# A nanobody on the strands of a cupin domain

The surface this nanobody covers is made almost entirely of β-strands, with aromatic and aliphatic side chains lying among charged ones. It belongs to a cupin domain-containing protein from Mycobacteriaceae. All structures and binding effects described here are predicted by computation, and none has been measured.

Target sequence: MLLAGPASATPGTGVQVETLSKNTVNGVDYIVTQITVAPGGGTGWHYHPGEVFGFIKEGTMTHYGPNCLVDDVFATGVPVKEGVGPGFVHNGRNEGSTPLVMEVVYINPVGTPLSVEVPEPENCTIP

Starting nanobody: EVQLVESGGGLVQAGGSLRLSCVASGITYGTLFMAWYRQPPGNERDWVATILVDAPSYADSVKGRFTVSRDNAKNTLYLQMNSLEPEDTATYYCWDGRARIWGQGTLVTVSS

Residues are numbered sequentially along each chain, not by an antibody scheme.

In the starting model, the binder's CDR1 residues Leu32 and Phe33 meet the target's Phe53 and its neighbors. Leu52 of CDR2 lies against the target's Val32, Glu103, Val104 and Val105, and Arg98 of CDR3 forms a salt bridge with the target's Glu51. Each variant is made from the best design so far and compared with it.

## S57K

Replacing the binder's CDR2 residue Ser57 with lysine is computed to be strongly unfavorable. The serine rests against the target's Phe55 and Lys57, whereas the variant has no reliably placed pose. A long, positive side chain probably fits poorly here, especially beside a target lysine. Ser57 stays.

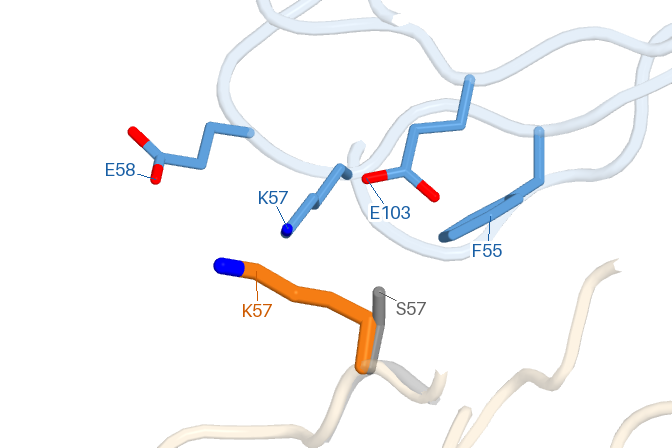
S57K on the earlier pose near target Phe55, Lys57 and Glu103, with the old side chain gray, the new one orange and target residues blue. The close-ups each come from a single predicted structure, whose polar contacts are dashed; the text follows the consensus of the predictions, so the two can differ.

## T50V and L52I

Together, the CDR2 substitutions T50V and L52I are computed to be neutral. Val50 touches the target's Phe55 as threonine does, and Ile52 keeps the leucine's target partners except Val104.

The binder's Ser57 gains hydrogen bonds to the target's Lys57 and Glu103 but leaves Phe55. Its Leu32 loses the target's Phe53, and its Arg98 loses a backbone hydrogen bond to Lys81. These gains and losses may offset each other, and neither substitution is kept.

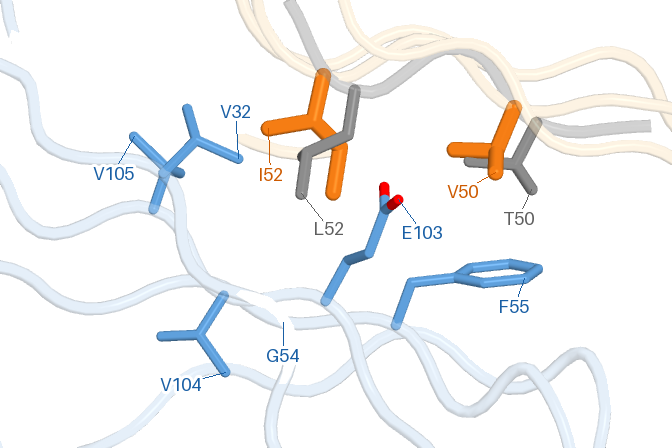
T50V and L52I with target Val32, Phe55 and Glu103 to Val105.

## L52R

Arginine at binder position 52 is computed to be highly unfavorable. Leucine fits against the target's Val32 and the stretch from Glu103 to Val105, but with arginine the complex cannot be modelled with confidence. Despite the nearby glutamate, this valine-rich site seems ill suited to a long, charged group. Leu52 is retained.

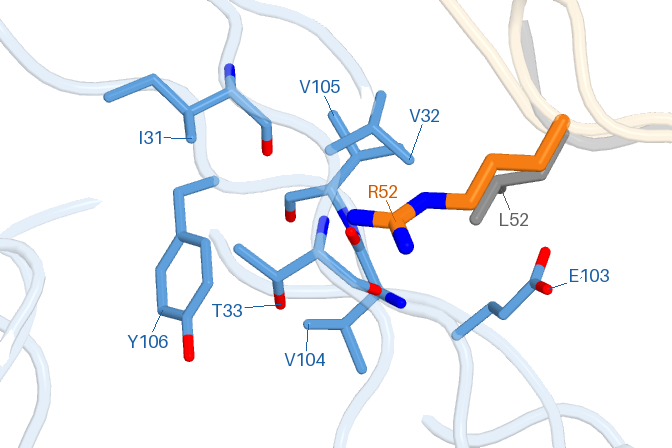
L52R on the earlier pose, beside target Val32 and Glu103 to Val105.

## V53L

The CDR2 substitution V53L is computed to make no appreciable difference. Both side chains touch the target's Val32, so the extra carbon appears to be tolerated without finding a new partner. The binder keeps Val53.

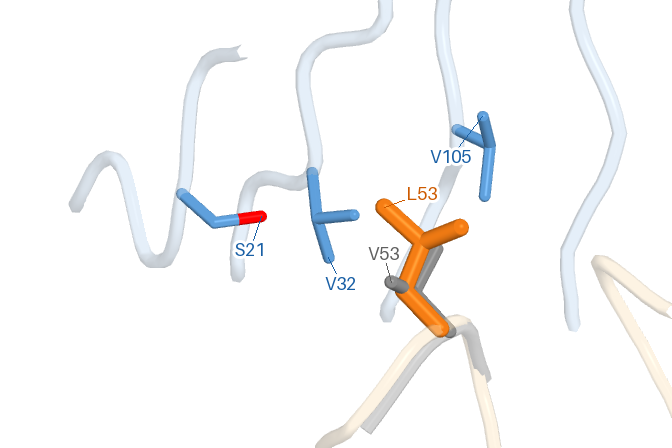
V53L near target Ser21, Val32 and Val105.

## G97P

In CDR3, G97P is computed to be very unfavorable. Glycine makes no persistent target contact, while proline reaches the target's Phe53. However, the binder's Arg98 loses its backbone hydrogen bond to Lys81, its Leu32 loses Phe53, and its Trp47 loses Thr76. Proline restricts the backbone and may force the loop into a less suitable shape. Gly97 remains.

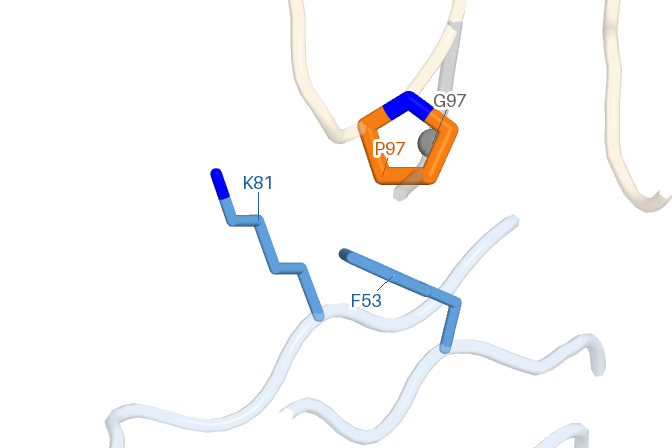
G97P with target Phe53 and Lys81, the old binder laid onto the new pose.

## S57N

Asparagine in place of the binder's Ser57 is computed to be unfavorable. It preserves the contacts with the target's Phe55 and Lys57 and adds hydrogen bonds to Lys57 and Glu103, so the contacts alone do not explain the loss. A larger polar group may cost more to accommodate and strip of water than its bonds repay. Serine is kept.

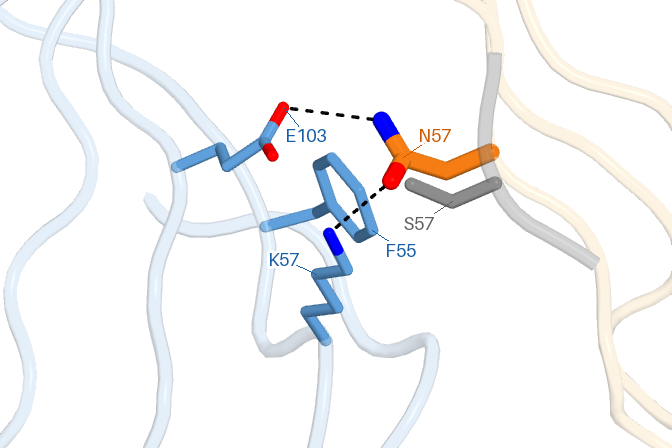
S57N among target Phe55, Lys57 and Glu103.

## L52Y and S57L

The CDR2 pair L52Y and S57L is computed to be strongly unfavorable. No dependable pose emerges to show what replaces the original contacts around the target's Val32 and Phe55. Both substitutions add bulk, but this variant cannot separate their effects. Neither is carried forward.

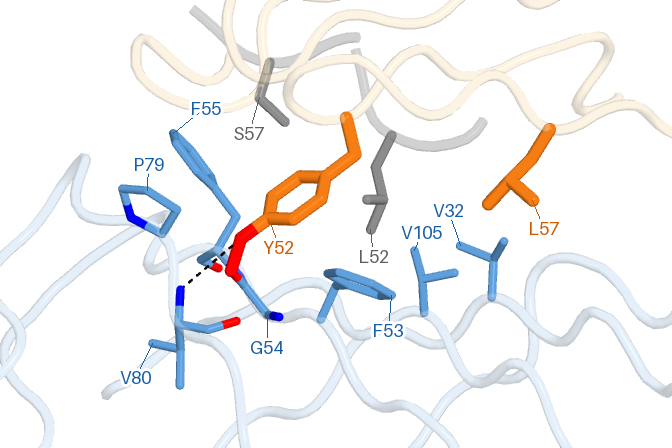
L52Y and S57L with target Val32, Phe53, Phe55 and Val105.

## L52Y

On its own, L52Y is also computed to be highly unfavorable, and the binder's placement is again uncertain. A rigid ring may not fit where leucine meets the target's Val32 and Val105. Tyrosine is thus enough to account for the previous result, which leaves the effect of S57L unknown. Leu52 stays.

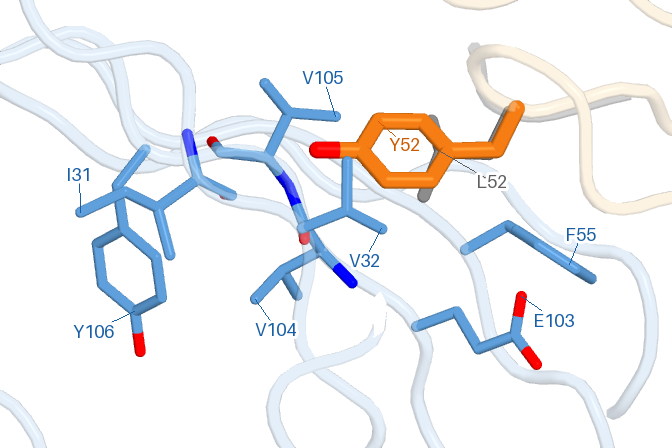
L52Y on the earlier pose, near target Val32, Phe55 and Glu103 to Val105.

## R100E

Reversing a CDR3 charge with R100E is computed to be favorable. The binder's arginine only grazes the target's Lys81, whereas glutamate settles against it. No salt bridge appears in this model, but exchanging a like charge for an opposite one plausibly helps. This variant becomes the best design so far.

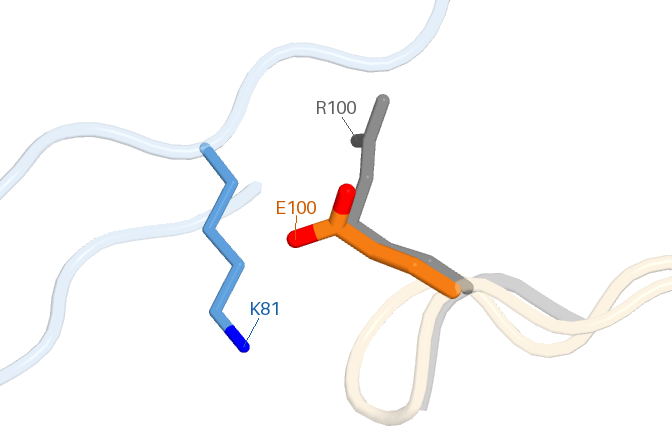
R100E beside target Lys81.

## F33G

Removing a CDR1 side chain through F33G is computed to be favorable. The binder's phenylalanine touches the target's Phe53, Gly54, Phe55 and Pro79, while glycine only brushes Phe53. The binder's Leu32 also loses Phe53, although its Arg98 gains Ile107.

The contacts do not readily explain the gain. The ring may crowd the interface, so that its removal lets neighboring residues sit better. Gly33 is carried forward with Glu100.

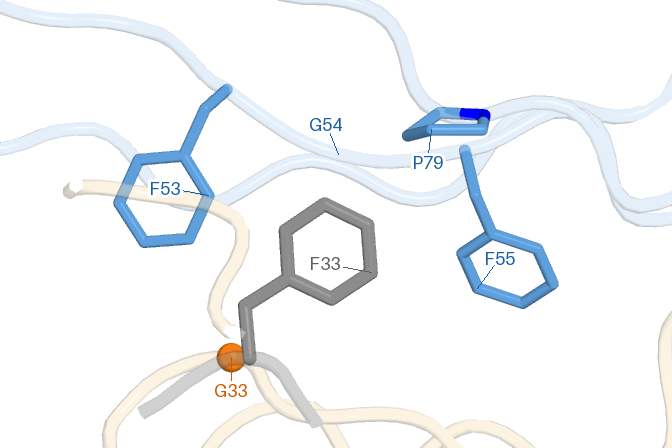
F33G facing target Phe53, Gly54, Phe55 and Pro79.

## R98Y

The CDR3 substitution R98Y is computed to be strongly unfavorable. Tyrosine keeps the contacts with the target's Phe53 and Ile107 and the backbone hydrogen bond to Lys81, but a neutral hydrogen bond replaces the salt bridge to Glu51. Elsewhere, the binder's Glu100 gains a salt bridge with Lys81, and its Tyr29 loses the target's Tyr30.

The charge pair with Glu51 is the likeliest thing missing, and the new one apparently cannot substitute for it. Arg98 is retained.

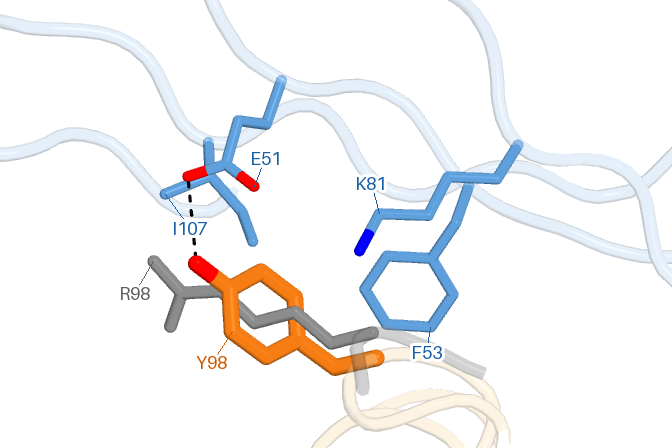
R98Y with target Glu51, Phe53, Lys81 and Ile107.

## G97L and E100R

Combining G97L and E100R in CDR3 is computed to be neutral. Leu97 lies against the target's Phe53 and Gly54, where glycine makes only faint contact with Phe53 and Lys81. The restored Arg100 touches Lys81, as glutamate does. The binder's Leu32 regains Phe53, while its Tyr29 loses Tyr30.

Since R100E is favorable in an earlier background, leucine may be offsetting its reversal, but no variant isolates G97L. Gly97 and Glu100 stay.

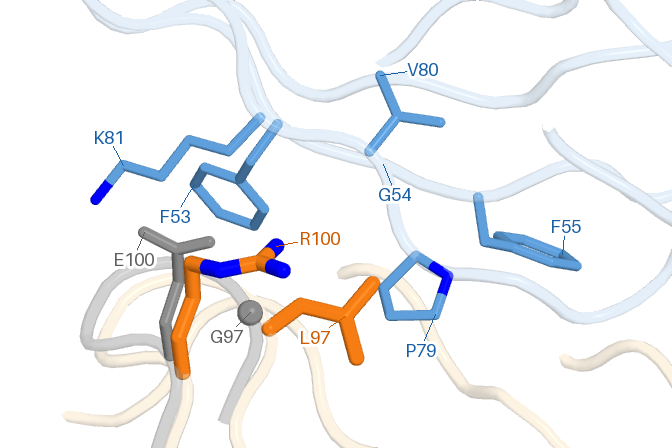
G97L and E100R near target Phe53, Gly54 and Lys81.

## S57N revisited

With Gly33 and Glu100 now in the binder, S57N is computed to be very unfavorable. Asparagine still touches the target's Phe55 and Lys57 and forms a hydrogen bond to Glu103, though this time none to Lys57. Again an added bond fails to help, which suggests that serine's small size matters more. Ser57 remains.

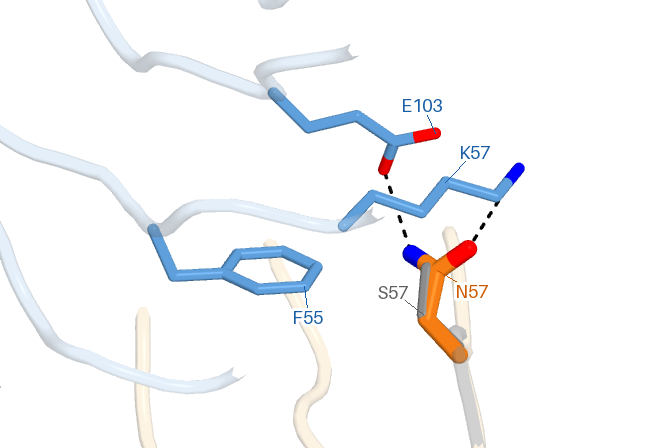
S57N alongside target Phe55, Lys57 and Glu103.

## S57K revisited

In this same background, S57K is once more computed to be strongly unfavorable. Serine's contacts with the target's Phe55 and Lys57 give way to a complex with no trustworthy pose. The changes in CDR1 and CDR3 do not appear to make room for lysine, and it is set aside.

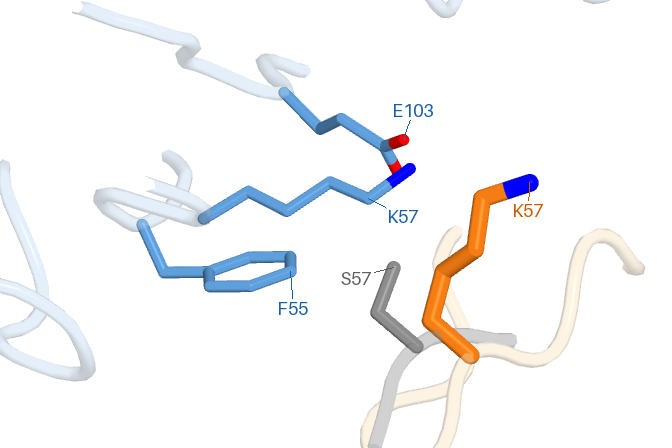
S57K with target Phe55, Lys57 and Glu103.

## L52H

Histidine at binder position 52 is computed to be highly unfavorable. Leucine by now touches the target's Phe55 as well as Val32 and Glu103 to Val105, while the histidine variant cannot be placed reliably. Taken with arginine and tyrosine, this suggests a site shaped for a medium-sized aliphatic group. Leu52 is kept.

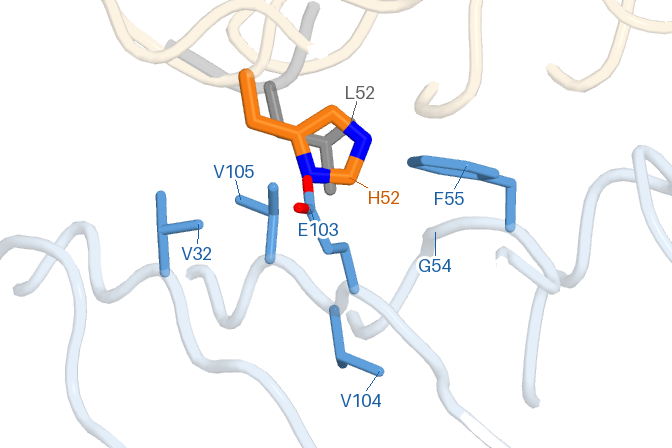
L52H near target Val32, Phe55 and Glu103 to Val105.

## L32V and A55V

L32V in CDR1 and A55V in CDR2 are together computed to be favorable. The binder's Val32 keeps leucine's contacts with the target's Tyr30 and Ile107 and adds Phe53 and Val105. Its Val55 rests on the target's Leu20 and Val32, whereas alanine only skims Leu20 and Glu103.

The binder's Ser57 also gains a hydrogen bond to Glu103, while its Tyr29, Trp47 and Leu52 lose the target's Tyr30, Thr76 and Val105, respectively. A closer nonpolar fit is a plausible cause of the gain, though neither substitution can be credited alone. Both enter the best design so far.

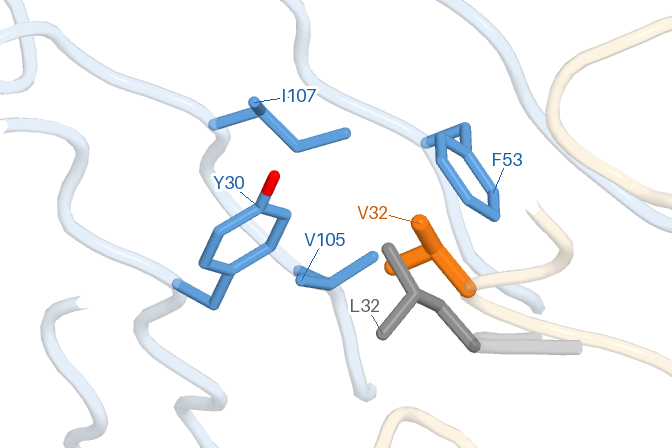
L32V among target Tyr30, Phe53, Val105 and Ile107.

## V55I

Extending the binder's Val55 with V55I is computed to leave binding essentially unchanged. Isoleucine keeps the target's Leu20 and Val32 and also reaches Ser21. Valine may already cover the useful nonpolar surface, and it is retained.

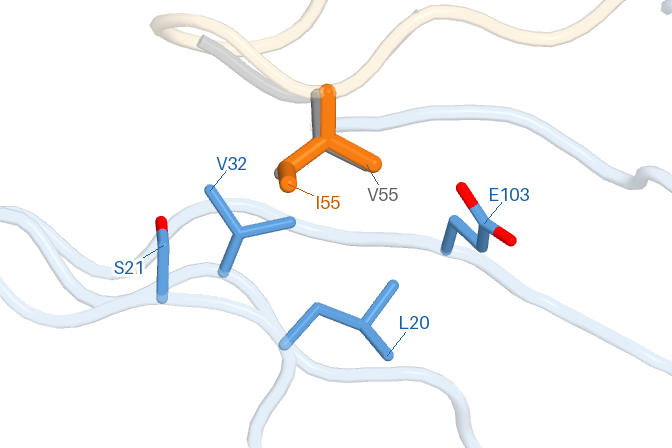
V55I with target Leu20, Ser21, Val32 and Glu103.

## The resulting design

The best design overall carries L32V, F33G, A55V and R100E. It is computed to be much more favorable than the starting nanobody, and its interface is modelled with confidence.

Final nanobody: EVQLVESGGGLVQAGGSLRLSCVASGITYGTVGMAWYRQPPGNERDWVATILVDVPSYADSVKGRFTVSRDNAKNTLYLQMNSLEPEDTATYYCWDGRAEIWGQGTLVTVSS

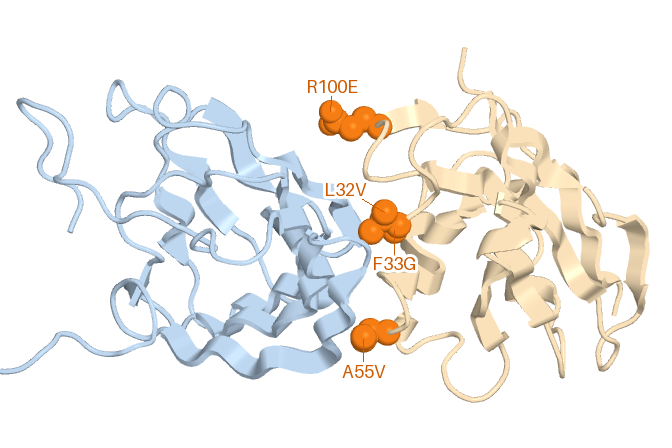
The final complex, with the target pale blue, the binder pale orange and the side chains that differ from the start as orange spheres.

## What this target wants from a binder

The predictions favor compact aliphatic side chains over the target's nonpolar strands. Leucine at binder position 52 covers the target's Val32 and Phe55, and isoleucine is tolerated there alongside T50V. Valines at binder positions 32 and 55, favorable as a pair, reach the target's Tyr30–Phe53 patch and Leu20. Slightly larger groups at 53 or 55 bring no computed gain.

Around these, the models favor arginine at binder position 98 for the target's Glu51, glutamate at 100 near Lys81, a small serine at 57, and glycine over phenylalanine at 33. The binder's Tyr37, Trp47 and Trp95 hold the target's Gly77, Phe55 and Pro79, although no variant tests their importance.

The predictions argue against arginine, tyrosine or histidine at binder position 52, lysine or asparagine at 57, proline at 97, and tyrosine at 98. On this surface they appear to reward a close fit and well-placed charges more than added bulk or extra hydrogen bonds.